The binder covered a patch of strands and loops on a cupin domain-containing protein from Actinomycetes. This surface took in part of the target's β-sheets, the loops beside them, a short helical stretch and the glycine-rich end of the chain.

Target sequence: MTAGSAPEFERVNLSAIPLDPVVAHAGQGTIRATTVVTGAQLAGGCNFIDVAELPPGTTIGAHRHTPAQEEFYLILAGRGLMRREDRTFEVGPGDLIRNPPGGLHGLSNTSDDVLRLFVFELSVGGDG

The starting design was a helical minibinder of 85 residues: SERAMREAKAAKIIERLNGTIEYGEEVAEKVSEEKAARVEALIAQARGYIAALEEEASEENLRKGDKFEKDMYKELLVILPGVHL

Predicted complex (target, then binder):
């Protein structure tokens, strides 16, 4: 697809999508990631969907979101160490980790295998 | 009371607008002069919605502030695109 903005998709395979090198939130090393959809292409309160692969020893640096969003990490493969505020805990495939509005989080791949995750962010507000 | 509830909602929307202004300031530092000018215009509008909410937590001001905050944030993501994580 070569039009100015990508057409909406019905189905995409996240294992087949091209990834780009990035240093995430001043973290350690270079991870591979891309934005699957941006909020401008969405009808609802989702701000973006990202996918990422963290090689062993790399991180998404600890960072704080604004009070205007909440964000979710879904672990697709591999294992790592999640930070939420002043707590850390192990995560693995199938774990869904919520960072509430204004929250601080980060993720480290402390394992020997690639850590893969699916990320989406939602806007706070609207009528409850 | 109902007024107290609306004022509490206004405080939360103001907190969100302030957070999005801070993000906008970061975006403005990373983009071209033309895009930074657009970001500054968004910030000025956000401050207007804050002022209206501080003056009166009416249902109209609550809805306008809430909607503007969401629209502003989505526009900032377009102005500074890329992976966010």
């Amino acid at each position: 697809m070569t039009a100015g903005s990508a057409p909406e998709f019905e189905r995409v395979n996240l294992s087949a999508i091209p990834l780009d090198p990035v240093v995430a939130h001043a973290g350690q090393g270079t991870i591979r990631a891309t934005t699957v959809v941006t909020g401008a292409q969405l009808a609802g309160g989702c701000n973006f969907i990202d996918v990422a692969e963290l090689p062993p020893g790399t991180t998404i640096g600890a960072h704080r979101h604004t009070p205007a969003q909440e964000e979710f990490y879904l672990i697709l493969a591999g294992r790592g160490l999640m930070r939420r505020e002043d707590r850390t805990f192990e995560v693995g495939p199938g774990d869904l980790i919520r960072n509430p509005p204004g929250g601080l989080h980060g993720l480290s791949n402390t394992s020997d295998d690639v850590l893969r995750l699916f990320v989406f962010e939602l806007s706070v507000g609207g009528d409850g | 009371s109902e007024r107290a509830m609306r004022e509490a909602k206004a405080a939360k929307i103001i907190e969100r607008l302030n957070g999005t202004i801070e993000y906008g300031e970061e975006v403005a530092e990373k983009v071209s002069e033309e895009k930074a000018a657009r970001v500054e215009a968004l910030i000025a509008q956000a401050r207007g919605y804050i002022a209206a909410l501080e003056e009166e937590a009416s249902e109209e001001n609550l809805r306008k502030g809430d909607k503007f905050e969401k629209d502003m944030y989505k526009e900032l993501l377009v102005i500074l695109p890329g992976v966010h994580l």

The structures and binding outcomes described here were all computed, not measured. Each step introduced one or more mutations into the best design so far and was compared with that design.

## Step 1: L77P

L77P was predicted to weaken binding severely. The leucine, in helix 3 of the binder, had rested against the target's N47, and with proline the complex could not be modelled reliably. Proline lacks the backbone NH that a helix needs, so it may have distorted this segment. The starting design was retained.

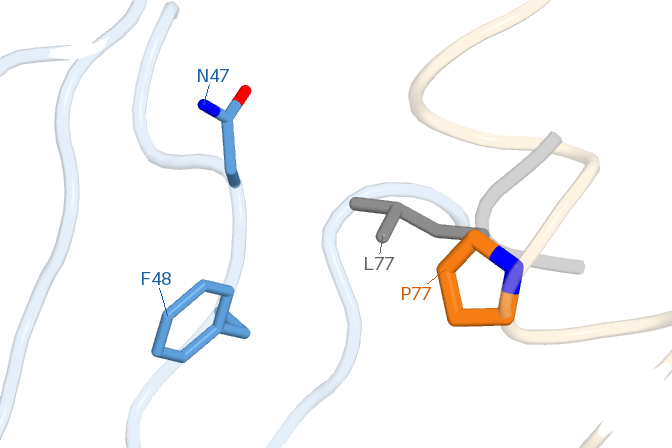
L77P near target N47 and F48, with the old side chain in gray, the new one in orange and the target's residues in blue. Only one of the repeated predictions is pictured each time, with dashes for its possible hydrogen bonds; the description keeps to bonds found in a majority of the models.

## Step 2: K74L

With K74L, also in helix 3, computed binding went up. The lysine had hydrogen-bonded to the backbone of target G44, whereas leucine lay against target G39 and N47. Binder R16 also gained a hydrogen bond to the backbone of target G125. A closer fit to G39 and N47 may have outweighed the lost bond, and the mutation was carried forward.

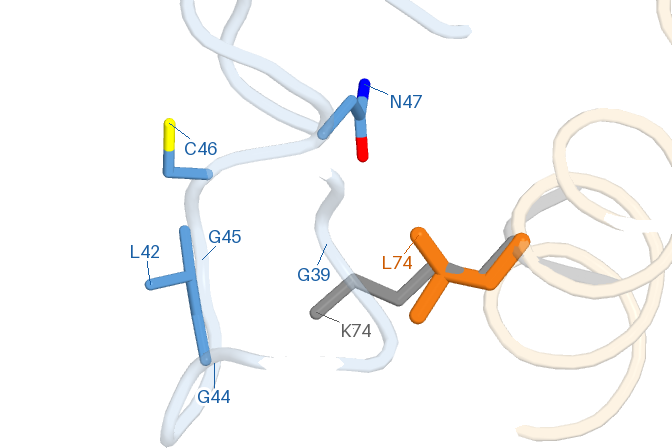
K74L with target G39, G44 and N47.

## Step 3: K70S

K70S left computed binding about the same. The helix 3 lysine had only grazed target residues S123 to G126, and serine made a hydrogen bond to S123. However, binder R16 lost its bond to target G125, and binder D66 no longer lay against target G126. These changes may have cancelled out, and K70 stayed.

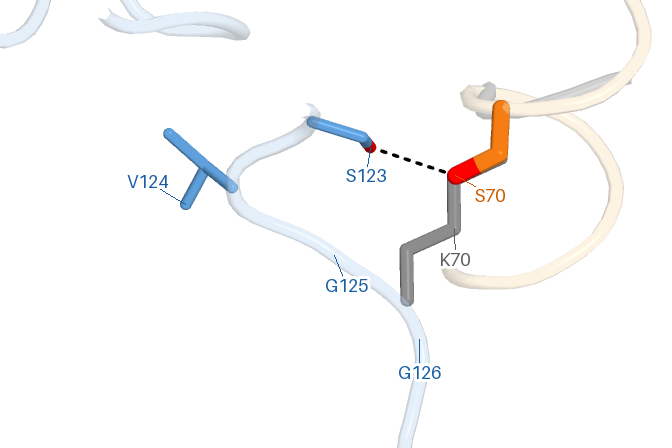
K70S beside target residues S123 to G126.

## Step 4: R16F

The calculation favored R16F, in helix 1. Arginine had touched target A68 and V124 and bonded to the G125 backbone. Phenylalanine gave up that bond but spread across target P67, A68, V124 and G126, a largely nonpolar patch that probably suited its ring. Binder K70 also gained a bond to the V124 backbone, and binder L77 reached target F48. This became the best design so far.

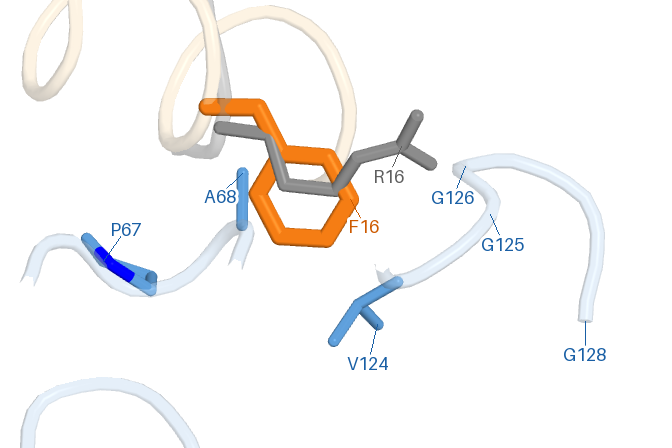
R16F with target P67, A68, V124 and G126.

## Step 5: E15W, F16R and Y73R

Computed binding went down sharply with E15W, F16R and Y73R. In helix 1, tryptophan touched target P67 as glutamate had, while R16 bonded to the target's V124 backbone but left P67 and G126. In helix 3, tyrosine had contacted target N47, Q69 and E121, with a hydrogen bond to E121. Arginine formed a salt bridge there but lost N47. Binder K70 also lost hold of target S123 and V124. Reversing step 4 probably contributed, though the effects could not be separated, and all three mutations were dropped.

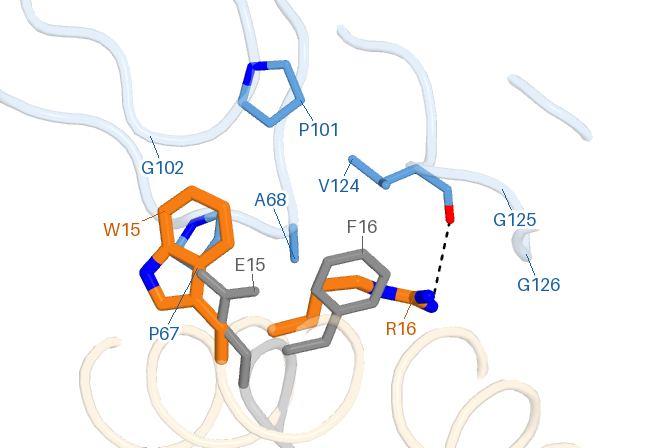
F16R and E15W near target P67, A68 and V124.

## Step 6: K9E, K12L and F16Y

Together, K9E, K12L and F16Y in helix 1 were predicted to weaken binding. The lysines at 9 and 12 had touched target D127 and G126 respectively, and neither replacement held a lasting contact. Y16 kept target P67, A68 and V124 but not G126, while binder D66, K70 and L77 also lost contacts. A looser grip on the target's tail was a plausible cause, perhaps with repulsion between E9 and D127. The set was not kept.

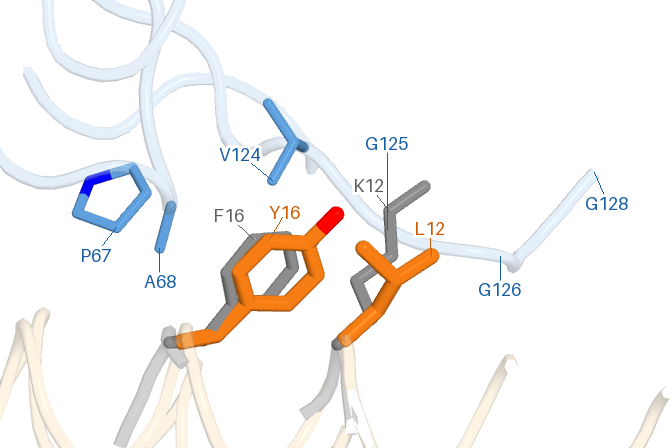
F16Y and K12L near target P67, V124 and G126.

## Step 7: L74Q

L74Q was neither favored nor disfavored by the calculation. Glutamine stayed against target G39 and added hydrogen bonds to N47 and to the backbone of G39 and A40, while binder G82 lost its bond to target T35. The new bonds may only have repaid the cost of taking a polar group out of water. Leucine remained.

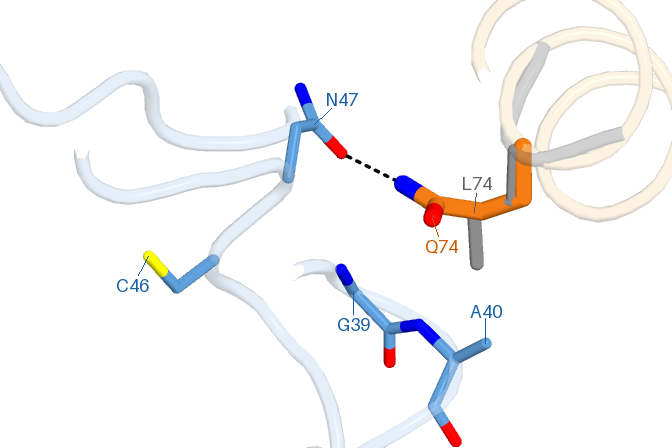
L74Q with target G39, A40 and N47.

## Step 8: K12N

Computed binding hardly moved with K12N. The lysine had lain against target G126, which the shorter asparagine only brushed. That contact apparently mattered little on its own, and the mutation was not adopted.

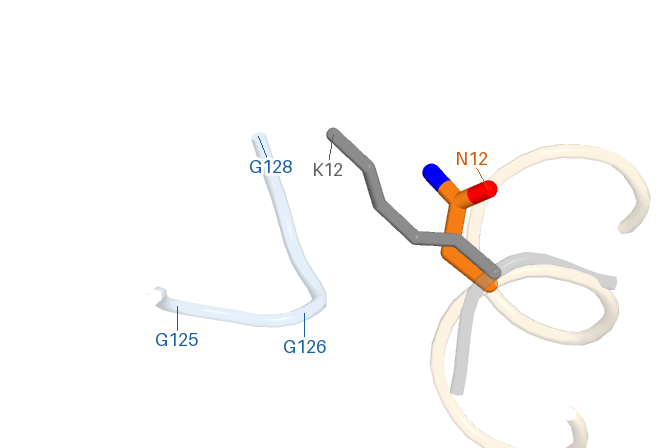
K12N near target G125 and G126.

## Step 9: E15F

E15F was predicted to leave binding essentially unchanged. Phenylalanine touched target P67 just as glutamate had, and binder L77 lost contact with target F48. Aromatic rings often stack well on proline, but this one reached no additional target residue. E15 was retained.

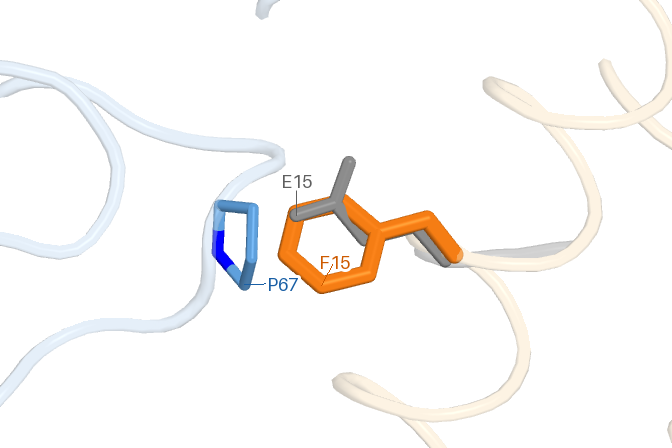
E15F beside target P67.

## Step 10: F16L, Y23H and G82L

The combination of F16L, Y23H and G82L was disfavored by the calculation. Leucine at 16 covered target P67, A68 and V124 but missed G126. At position 23, histidine only skimmed target T66, like the tyrosine before it. In the binder's terminal loop, G82 had made a backbone hydrogen bond to target T35, whereas leucine held no persistent contact. Either the smaller side chain at 16 or the loss of a flexible glycine could have been responsible, and none of the three was kept.

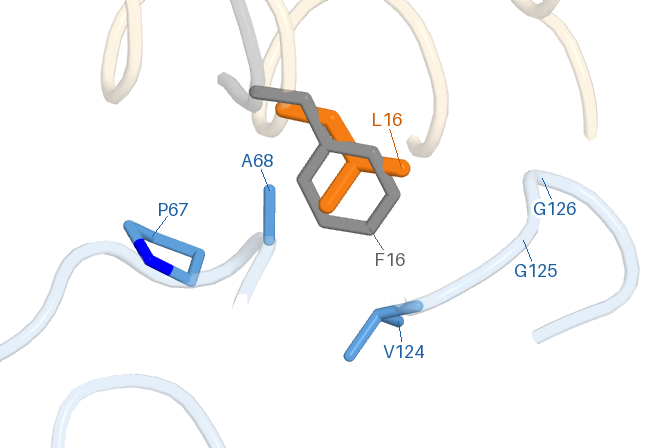
F16L with target P67, A68, V124 and G126.

## Step 11: A4E, L74R and H84F

The combination of A4E, L74R and H84F was favored by the calculation. Position 4 had no lasting target contact before or after. R74 kept leucine's contact with target G39 and hydrogen-bonded to N47 and the backbone of G39, G44 and C46, a good match for arginine's several donor groups. In the terminal loop, F84 kept histidine's backbone bonds to target H25 and D50 and its contact with F48.

Meanwhile, binder L77, G82 and V83 lost contacts with target F48, T35 and D50 respectively. This step could not apportion the credit among the mutations, and all three were carried forward.

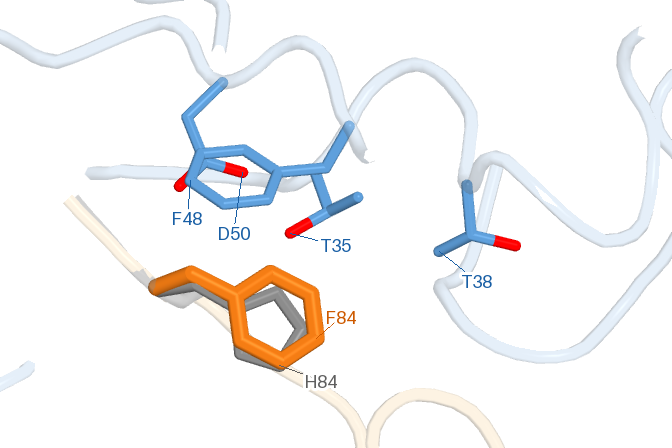
H84F with target T35, F48 and D50.

## Step 12: K9R, E15H and L77F

K9R, E15H and L77F were predicted to weaken binding greatly. Arginine turned the contact with target D127 into a salt bridge, histidine stayed on target P67, and F77 touched target F48 as well as N47. Binder K12, G82 and F84 gained contacts too, so the contacts did not explain the drop. Crowding by the larger ring at 77 was one untested possibility. The set was discarded.

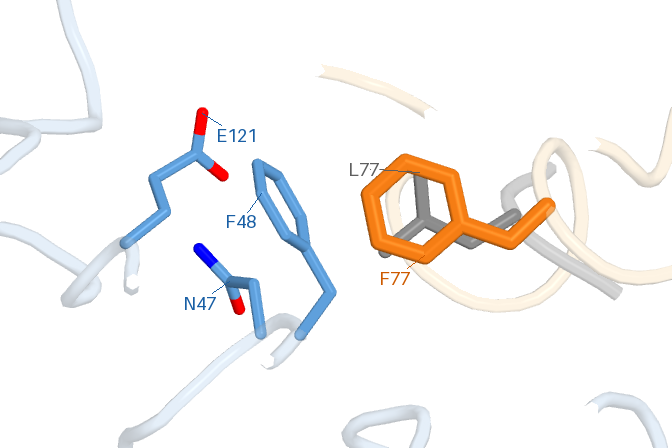
L77F near target N47, F48 and E121.

## Step 13: F16I, V83K and L85S

With F16I, V83K and L85S, computed binding fell steeply. The binder shifted on the target, and I16 touched target T66, P67 and A68 but lost V124 and G126. V83 had lain on target V22, A33 and T34; lysine instead met F48, bonded to H65 and formed a salt bridge with E121.

The terminal L85 had rested against target D50 and I60, with backbone bonds to target D50, H63 and Y73. Serine had only a backbone bond to target H25. Replacing both nonpolar loop residues probably unseated the loop, although no single mutation could be blamed. None was carried forward.

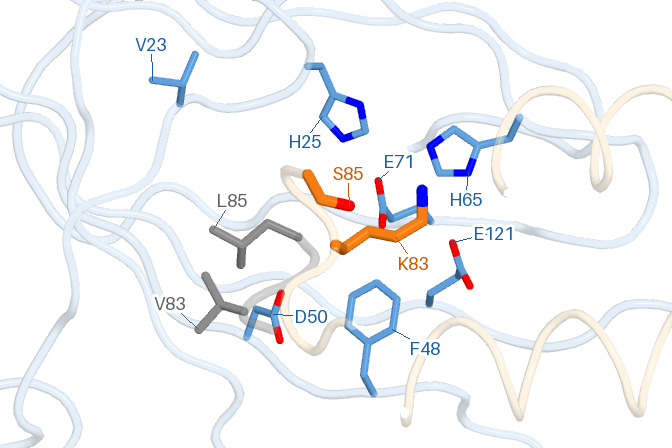
L85S and V83K near target H25, D50, H65 and E121, with the old binder overlaid on the new pose.

## Step 14: L77V

The calculation strongly disfavored L77V. Valine scarcely reached target N47, and new contacts from binder F84 to target T35 and from binder L85 to target H25 did not compensate. Valine is shorter than leucine and less suited to a helix, and either property could have mattered. Leucine stayed.

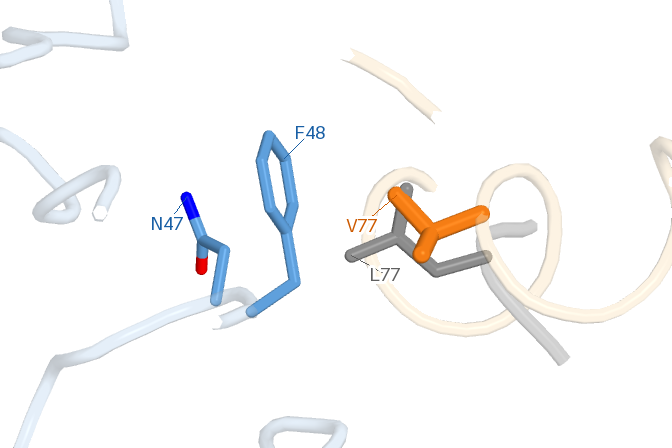
L77V beside target N47 and F48.

## Step 15: Y73H

Y73H was predicted to weaken binding by a wide margin. Histidine still touched target N47 and Q69 and still hydrogen-bonded to E121, but it no longer lay snugly against that glutamate. The hydrogen bond alone was evidently not enough, and the reach of tyrosine's larger ring probably mattered. The binder kept Y73.

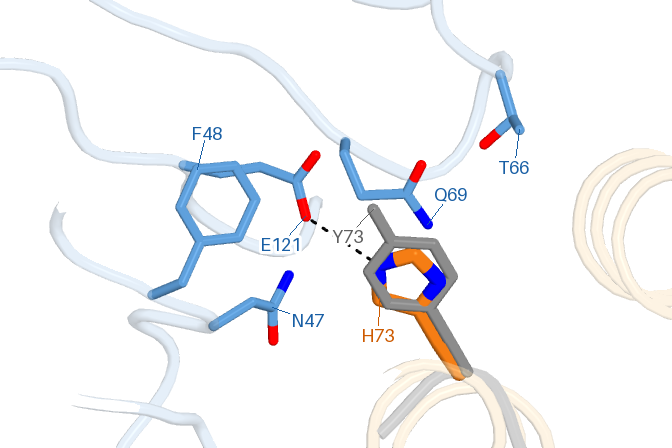
Y73H with target N47, Q69 and E121.

## Step 16: L85A

Computed binding went far down with L85A. Alanine kept the backbone bonds to target D50, H63 and Y73 and touched target I60 and Y73, but it lost leucine's close fit against D50. The loop also rearranged: binder F84 moved onto target V22, A33 and T34, while binder V83 left V22 and A33. Binder L77 lost target N47 as well. Leucine's bulk seemed to hold the loop in position, and it was retained.

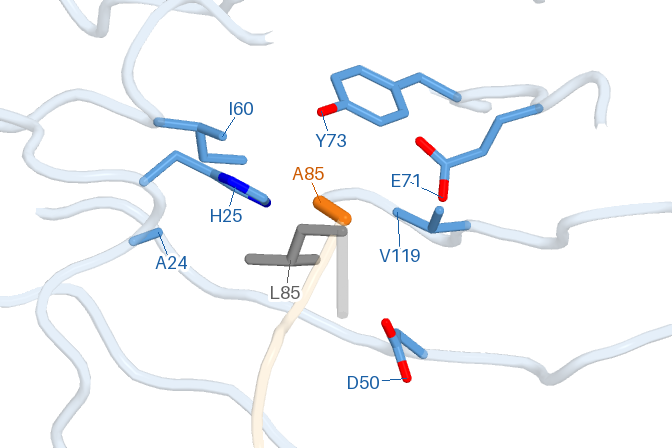
L85A with target D50, I60 and Y73.

## Step 17: E15Q

E15Q made no appreciable difference to computed binding. Glutamine touched target P67 as glutamate had, suggesting that the negative charge was unimportant there. The best design so far was unchanged.

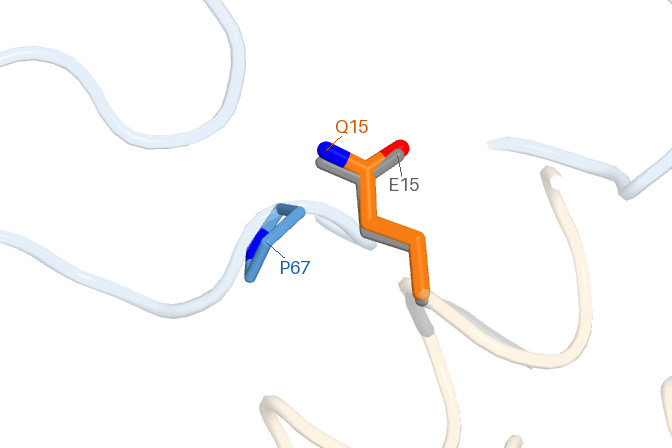
E15Q beside target P67.

## Step 18: F84H

F84H was predicted to weaken binding. Histidine kept the backbone bonds to target H25 and D50 and the contact with F48, and binder V83 regained target D50, so the contacts offered no clear reason. The less polar phenylalanine may simply have been a better neighbor for F48. This reversal isolated one mutation from step 11 and indicated that H84F had contributed to that gain. F84 stayed.

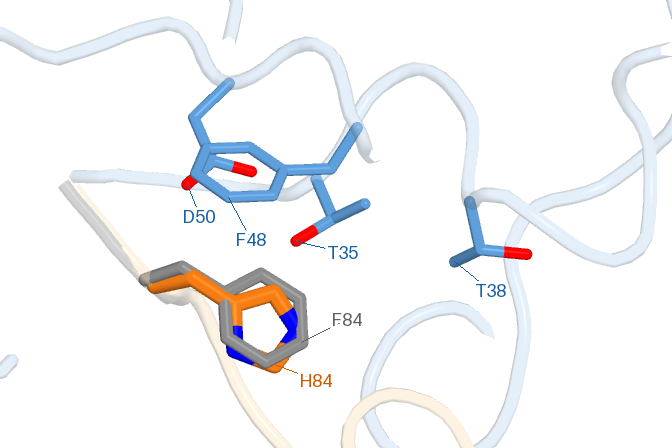
F84H with target T35, F48 and D50.

## Step 19: K12E, Y23A and D66F

K12E, Y23A and D66F were heavily disfavored by the calculation. Position 12 had no stable target contact before or after, and position 23 still only grazed target T66. In helix 3, D66 had hydrogen-bonded to the backbone of target G126, while phenylalanine lay against G125 and G126 without that bond. Binder K9 and I13 lost target D127 and G126 respectively. A disturbed hold on the target's tail was a possible cause, though removing the Y23 ring might also have affected the binder's fold. The set was dropped.

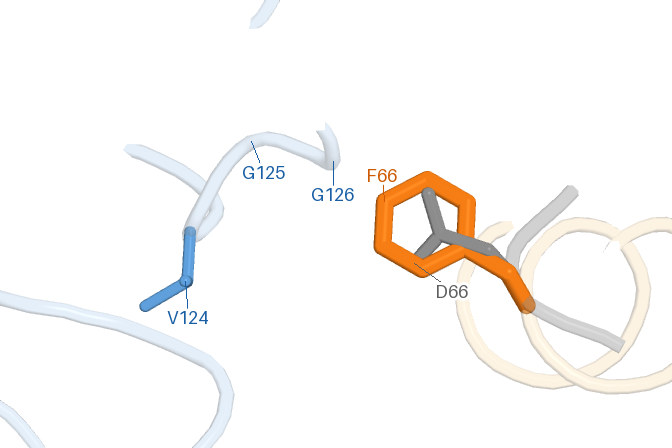
D66F beside target V124, G125 and G126.

## What the predictions favored

The best design overall came from step 11 and differed from the start by A4E, R16F, K74R and H84F. Its interface was modelled with confidence, and it was predicted to bind far more strongly than the starting design.

Final sequence: SEREMREAKAAKIIEFLNGTIEYGEEVAEKVSEEKAARVEALIAQARGYIAALEEEASEENLRKGDKFEKDMYRELLVILPGVFL

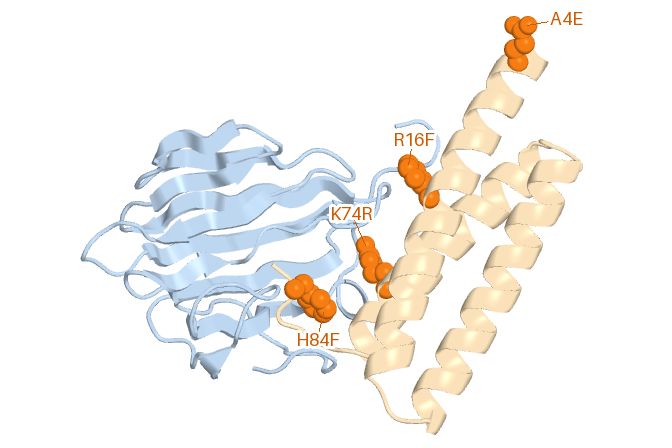
The final complex, with the target in pale blue, the binder in pale orange and the side chains that differ from the start as orange spheres.

On helix 1, the predictions favored phenylalanine at 16, spanning the target's nonpolar patch of P67, A68, V124 and G126. Binder positions 12 and 15 tolerated the single mutations tried, as did 70 on helix 3. That helix did best with tyrosine at 73 against target N47, Q69 and E121, and leucine at 77 against N47. Position 74 accepted side chains that reached target G39 and N47, whether nonpolar or polar, but arginine's own benefit was never isolated.

In the terminal loop, the predictions favored phenylalanine at 84 beside target F48 and leucine at 85 against target D50 and I60, with both residues bonding to the target through their backbone. Keeping binder V83 on the target's V22, A33 and T34, and binder D66 bonded to target G126, was supported only by combined mutations.

The clearest changes to avoid were proline or valine at 77, histidine at 73 or 84, and alanine at 85. Extra hydrogen bonds and salt bridges did not reliably raise computed binding, and the predictions more consistently favored side chains that fitted the size and shape of their patch.